Biochemist: The target is a bacterial DUF72 domain-containing protein.

Its sequence is: MDNLYLGTCSWKYPSWGGLVYSSREPVNYLAEYARQYSTVEVDQWFWSLGKTGAALPRQEIVAEYDQSTPPGFRFSVKCPNALTLTHHHARKGEPLRPNERFLDQDFFMRFLESLAVLVPKIGLFIFQFEYLNKDKMPSRNQFMDRLGAFLSSLPGDMPYAVEIRNPRWMDGPWFKLLQGQGAAPVLLQGYWMDDIAATMDRYQAILDDTVCLRLHGEDREGMEEQTGSDWSSIIRPKDDELLCIAGAVTKLAGAGRKAFINVNNHYEGCAPLTIQKLRRLFNEL

The starting minibinder is: VNFAKLLKGFDLSKLFDKYIKQLEKAKNEEEQKKIIKEFLKKIADKADVDREYRSLKRYLEDLL

Predicted complex (target, then binder):
Amino acid sequence: MDNLYLGTCSWKYPSWGGLVYSSREPVNYLAEYARQYSTVEVDQWFWSLGKTGAALPRQEIVAEYDQSTPPGFRFSVKCPNALTLTHHHARKGEPLRPNERFLDQDFFMRFLESLAVLVPKIGLFIFQFEYLNKDKMPSRNQFMDRLGAFLSSLPGDMPYAVEIRNPRWMDGPWFKLLQGQGAAPVLLQGYWMDDIAATMDRYQAILDDTVCLRLHGEDREGMEEQTGSDWSSIIRPKDDELLCIAGAVTKLAGAGRKAFINVNNHYEGCAPLTIQKLRRLFNEL
Amino acid sequence: VNFAKLLKGFDLSKLFDKYIKQLEKAKNEEEQKKIIKEFLKKIADKADVDREYRSLKRYLEDLL
Repeated sequence: MDNLYLGTCSWKYPSWGGLVYSSREPVNYLAEYARQYSTVEVDQWFWSLGKTGAALPRQEIVAEYDQSTPPGFRFSVKCPNALTLTHHHARKGEPLRPNERFLDQDFFMRFLESLAVLVPKIGLFIFQFEYLNKDKMPSRNQFMDRLGAFLSSLPGDMPYAVEIRNPRWMDGPWFKLLQGQGAAPVLLQGYWMDDIAATMDRYQAILDDTVCLRLHGEDREGMEEQTGSDWSSIIRPKDDELLCIAGAVTKLAGAGRKAFINVNNHYEGCAPLTIQKLRRLFNEL
Repeated sequence: VNFAKLLKGFDLSKLFDKYIKQLEKAKNEEEQKKIIKEFLKKIADKADVDREYRSLKRYLEDLL
């Protein structure tokens, strides 16, 4: 399916030796990964606020990612959270201090410029927001207006995507805002967010031409404790849920939409094996 | 609001399971909110250092 990109959240896991890589210590993890997968989510540049301020991607790393992947490979890049945090972190008893870089066009342009060599392979620029309470964002409409202005200020030929953690904000007006901006909605299966198969079905007519699914799951600390960071087997299968997700994605793809599906190891215990299940399901549907 | 389902969506550790079971036995919304207030006290230190626990705490506080 040419409009479907299946991949994992990150790629460097020694326990995938014999599954994704030929050994547990391959010379180039990304190059071996890219022989079997068409996409990956890059989280390494996400955490950026509260340190030296603006840690931009290193040019040697950016060049390495480009050289390790074929032309058709697509990265889903989480943008720096300096762009998406409304306030600096405040400990108990400290006042909230506004983040001056929140949705700052100039900072995004510097980030984009630092990625120049990789840009032809960037499938999504993901702006991921934390849950926003009233102390951080007074109203949903204020957030939507600010986000709309930000997206409108950016280059029009780049693939933007938005993930929010306020489930009550994900309704018709939300999806229409993103569609009108040409920005992909990011739907998270996990935490307190609504079921993504149901969300896709309910809002099918007003989704953007591109959607992004992140299969995160639950029990993050329990999974880490149980596996000891060995991500080579399915621990908690979610076959019924995957069937529903695959069905909903097949409907969107049948309507000409593009989809990215990024699987976290925490979802079932082994993202590569979850992708094998999804490939089988898409072949049967 | 289904608080038990919300907690199940975040974590299934022994700590979470304890409060999930209490929430499933609660007779009404006021009792559920009392249980959630106790849960919030229990995770307060973790939320101080863990970004995802911090978001969970803020969301639950808004539902109270």

Structural biologist: Every structure and binding outcome here comes from computation, not measurement.

Biochemist: What does E52->W/Y53->R do in the binder's fourth helix?

Structural biologist: It is predicted to diminish binding. Binder E52 forms a salt bridge with target R165 and rests against Y191, while binder Y53 hydrogen-bonds to target E221. With both replaced, the model cannot place the binder reliably. Losing those polar pairings may be why, though neither substitution can be blamed alone.

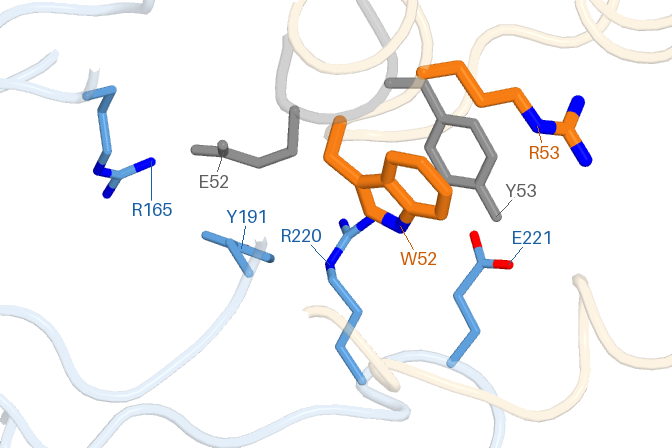
E52->W/Y53->R is laid onto the earlier pose, with old side chains gray, new ones orange, and target R165, Y191, R220 and E221 blue. Each close-up shows one of several predicted models, with close polar atoms joined by dashes; a bond that most other predictions lack is treated as absent in the text.

Biochemist: How about S55->D, in the same helix?

Structural biologist: That is expected to hurt. The small serine lies against target W192, and with aspartate no dependable complex emerges. A carboxylate probably fits poorly between that ring and the target's acidic E130.

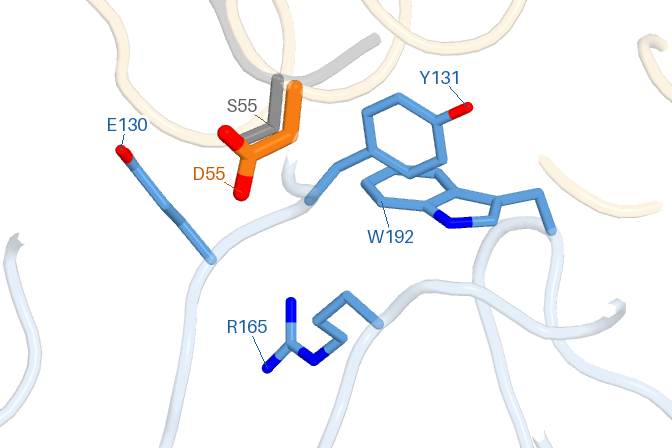
S55->D is shown with target E130, Y131, R165 and W192.

Biochemist: And D11->Y, in the loop after the first helix?

Structural biologist: The variant is less likely to bind, by the model. The aspartate sits near like charges on target D219 and E221. Tyrosine removes that charge, yet the binder's placement becomes uncertain, perhaps because the loop cannot accommodate a bulky ring.

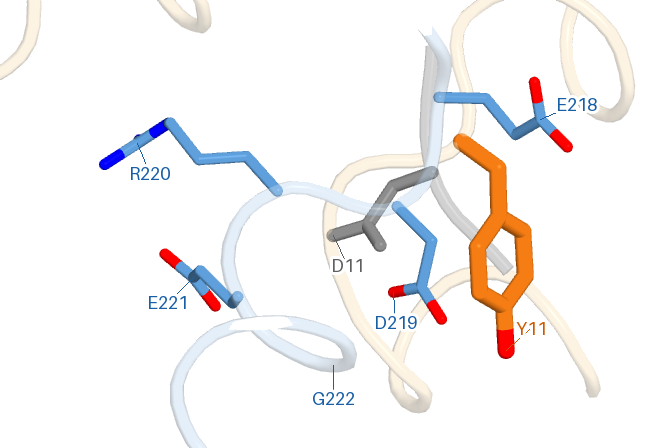
D11->Y appears beside the target stretch from E218 to G222.

Biochemist: What about L63->A, near the binder's C-terminus?

Structural biologist: It is predicted to bind more weakly. The leucine only grazes target R168, yet the alanine variant has no convincing docked position. So slight a contact doesn't explain the result.

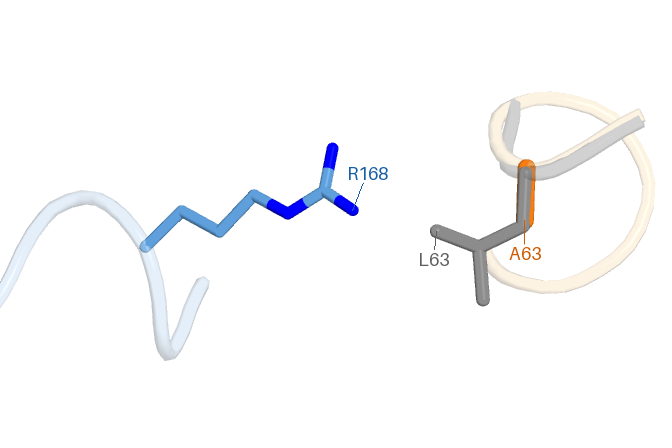
L63->A is overlaid on the earlier pose near target R168.

Biochemist: What happens with D50->P, in the loop before the fourth helix?

Structural biologist: Predicted binding diminishes. The aspartate makes a salt bridge with target R220, and with proline the model settles on no clear arrangement. Proline cannot pair with arginine and also restricts the backbone, so either effect could matter.

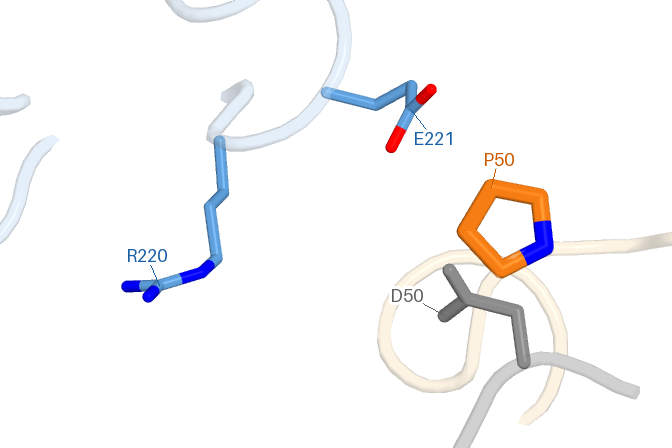
D50->P is shown with target R220 and E221.

Biochemist: And R58->D, in the fourth helix?

Structural biologist: That is predicted to boost binding greatly. The arginine pairs with target E130 but lies close to the positive K136. Aspartate keeps the contacts with target Y131 and N133 and forms a salt bridge with K136, plausibly turning repulsion into attraction.

Elsewhere, binder R51 takes over the pairing with target E130, though it too comes near K136, and binder D48 hydrogen-bonds to the backbone of target K92. Binder D50 loses its bridge to target R220, and binder Y53 its packing against target E221. This becomes the best design so far.

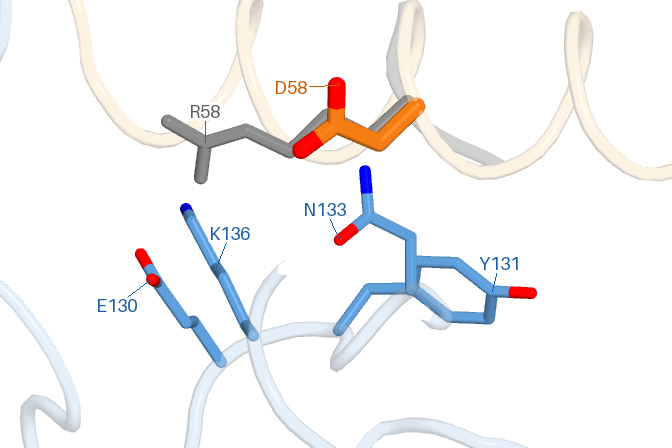
R58->D is shown among target E130, Y131, N133 and K136.

Biochemist: With that carried forward, what does S55->T do?

Structural biologist: It is expected to hurt badly. Serine fits against target W192, whereas threonine leaves the binder without a trustworthy placement. Since aspartate also fares poorly, I infer that there is little room here, even for an extra methyl group.

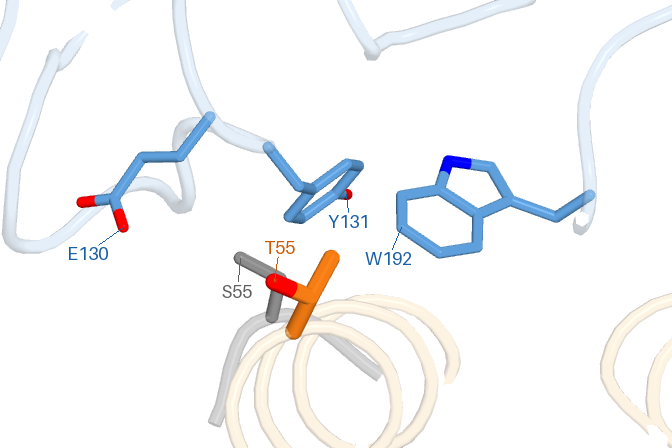
S55->T appears with target E130, Y131 and W192.

Biochemist: How does L12->E/L56->Q fare, changing the first loop and fourth helix?

Structural biologist: The pair is predicted to bind more weakly. Binder L12 lies along target E218 and D219, with a backbone hydrogen bond to the latter, and binder L56 leans on target W192. Their replacements make only glancing contact. Adding acid beside an acidic stretch could be costly, as could losing a hydrophobic partner for the tryptophan.

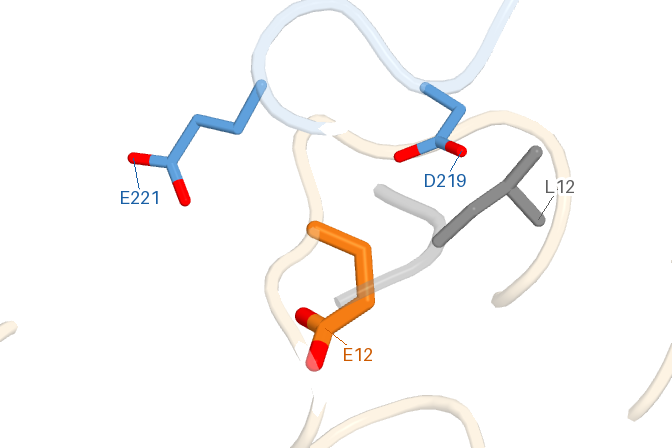
L12->E is shown near target D219 and E221, with the old binder laid onto the new pose.

Biochemist: What about shortening a side chain with E52->D?

Structural biologist: Predicted binding is essentially unchanged. Glutamate forms a salt bridge with target R165 and a hydrogen bond with Y191, while aspartate merely brushes target Y191 and R220. Those bonds apparently contribute little in this setting. The best design so far keeps E52.

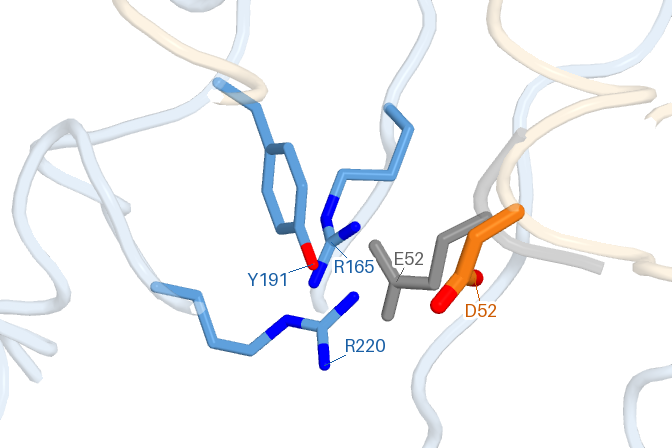
E52->D is drawn with target R165, Y191 and R220.

Biochemist: And D11->G, back in the first loop?

Structural biologist: This one is expected to help. Glycine preserves the backbone hydrogen bond with target E218 while removing the negative charge near D219 and E221. Binder E52 gains a salt bridge with target R220, and binder Y53 again rests against target E221. Given the tyrosine result, the benefit may lie in shedding charge without adding bulk. G11 is carried forward.

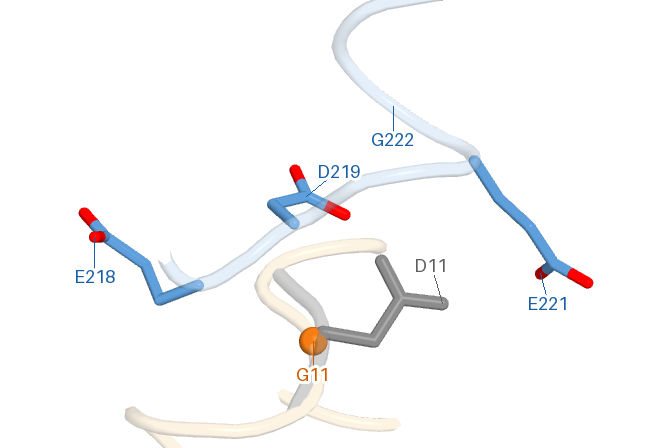
D11->G is shown beside target E218, D219, E221 and G222.

Biochemist: What does K8->A/G11->D do, in the first helix and the adjoining loop?

Structural biologist: By the model, it makes binding less likely. Binder position 8 hardly reaches target E218 with either residue. The restored aspartate shifts its backbone hydrogen bond from target E218 to D219 and brings like charges together, while binder L12 and Y53 lose packing against target E218 and E221, respectively. The previous variant points to the aspartate, though alanine may contribute.

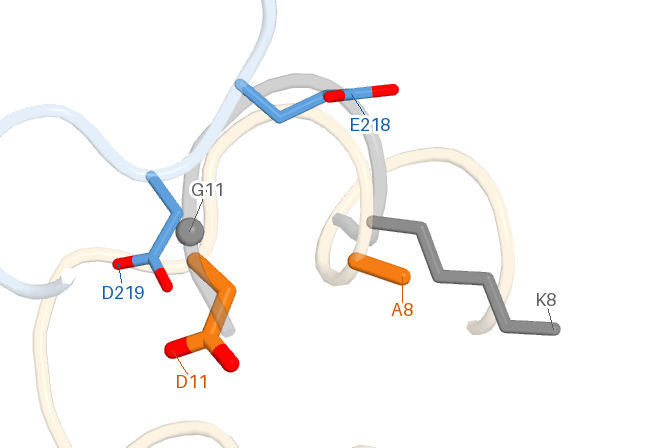
K8->A/G11->D appears with target E218 and D219.

Biochemist: How about L56->Y, in the fourth helix?

Structural biologist: Weaker binding is predicted. Leucine contacts target W192, and tyrosine reaches Y191 as well. However, binder G9 loses its backbone hydrogen bond to target Y191, and binder F10 no longer lies against that residue. The larger ring seems to gain its contact at the first helix's expense.

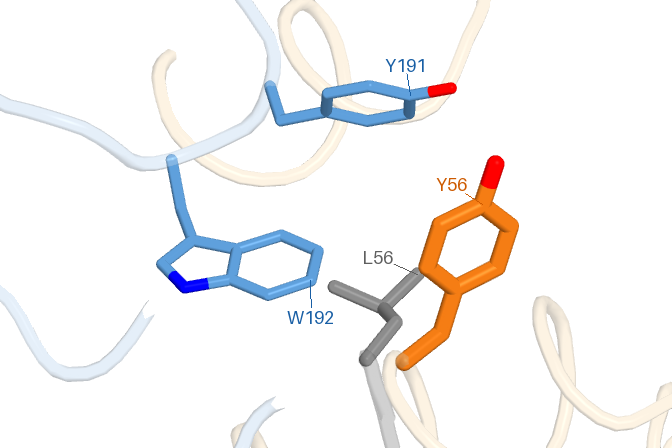
L56->Y is shown against target Y191 and W192.

Biochemist: And K8->M/R51->G, in the first and fourth helices?

Structural biologist: Together they are expected to hurt. Methionine, like lysine, only skims target E218. Binder R51 nestles against target L85 and H89, hydrogen-bonds to the H87 backbone and pairs with E130, whereas glycine holds no lasting contact. Neighbouring contacts rearrange, and binder D48 loses its bond to target K92. Removing arginine is the likelier cause, although it isn't isolated.

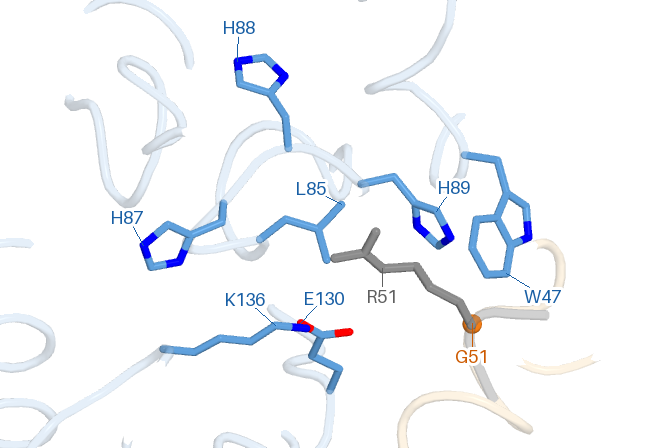
R51->G is drawn with target W47, L85, H87, H88, H89, E130 and K136.

Biochemist: What comes of L12->G/R54->Q, in the first loop and fourth helix?

Structural biologist: The variant is predicted to bind more tightly. Glutamine keeps the arginine's contact with target H89 and its hydrogen bond to the A90 backbone, and adds one to target K136. Glycine gives up the leucine's hold on target E218 and D219. Binder G11 also loses its bond to target E218, binder K46 its bridge to target E221, and binder R51 its packing against target H89.

A neutral amide may suit the nearby lysine better, or glycine may relax the loop, but their effects can't be separated. Both enter the best design so far.

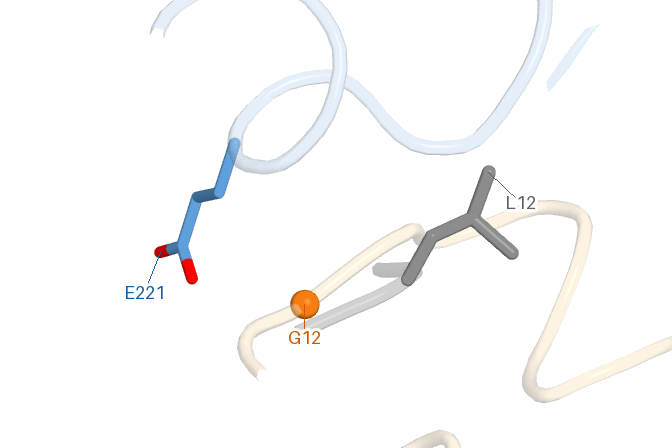
L12->G is shown near target E221, with the old binder laid onto the new pose.

Biochemist: From there, what does G12->L/R51->L do?

Structural biologist: It is predicted to diminish binding sharply. Binder L12 regains its contact and backbone bond with target D219. Binder L51 rests on target W47, abandoning the arginine's links to L85, H87 and E130, and binder Q54 lets go of target H89 and A90. This again suggests that the arginine's reach and charge matter, though the loop substitution may share the blame.

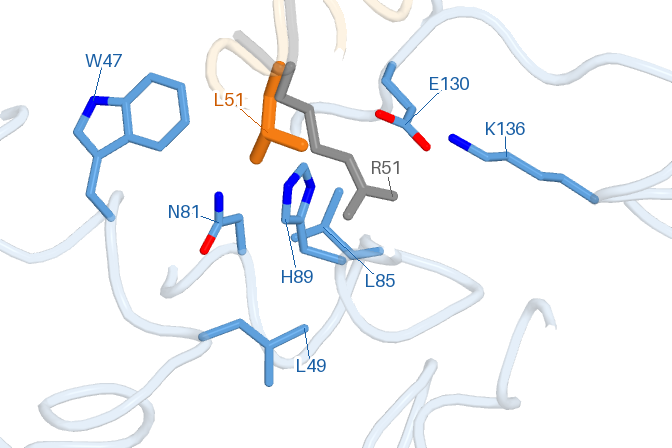
R51->L appears among target W47, L49, L85, H89, E130 and K136.

Biochemist: And G11->S/E52->D?

Structural biologist: That combination is expected to hurt. Serine, like glycine, sits at the fringe of target D219 and E221. Aspartate loses the glutamate's hydrogen bond to target Y191. Binder D48 also loses a salt bridge with target R91, while binder R51 regains contact with target H89. E52->D alone is neutral in an earlier design, which hints that the loop prefers glycine, but the surroundings have since changed.

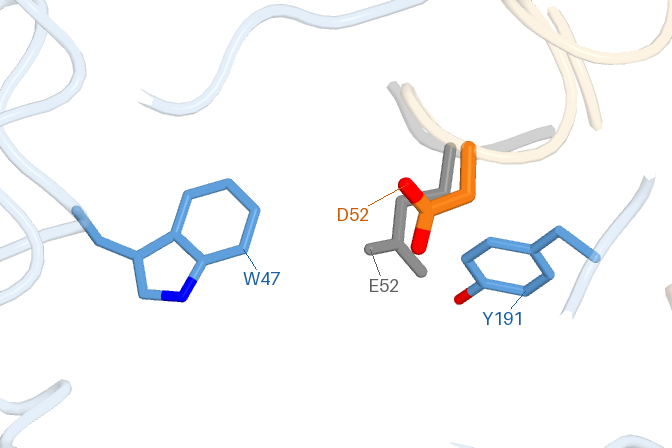
E52->D is shown with target W47 and Y191.

Biochemist: Which design comes out best overall?

Structural biologist: The one carrying D11->G/L12->G/R54->Q/R58->D, which has a confidently modelled interface and is predicted to bind far more tightly than the start.

Its sequence is: VNFAKLLKGFGGSKLFDKYIKQLEKAKNEEEQKKIIKEFLKKIADKADVDREYQSLKDYLEDLL

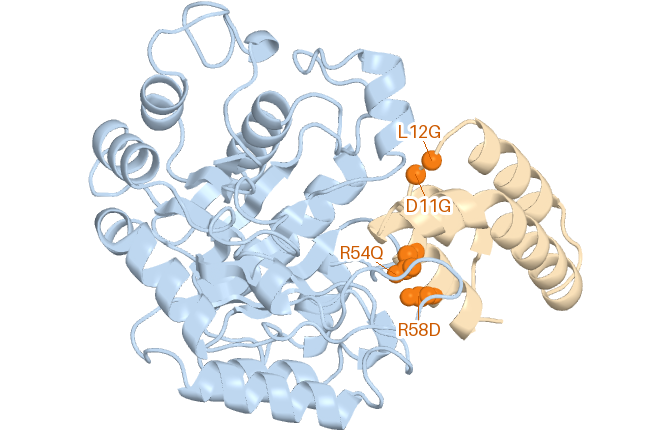
The whole complex shows the target in pale blue and the binder in pale orange, with side chains that differ from the start as orange spheres.

Biochemist: So what does this target want from a binder?

Structural biologist: The predictions favor an interface carried mainly by the fourth helix, with charges matched to the target's. The clearest preference is aspartate at binder position 58, facing target K136. Paired substitutions also support arginine at 51, reaching target E130 and H87, and possibly glutamine at 54. From the third helix, binder D48 holds the target loop spanning H89 to K92.

Around target Y191 and W192, the model favors close hydrophobic packing from binder L6, F10, L56 and Y59, with a small serine at 55. Beside the target's acidic stretch from E218 to E221, it favors glycine at binder position 11 and perhaps 12.

The predictions argue against enlarging binder S55, putting tyrosine at 56, placing acid or bulk at 11, restoring arginine at 58 or removing it at 51. In the starting design, they also disfavor proline at 50 and alanine at 63.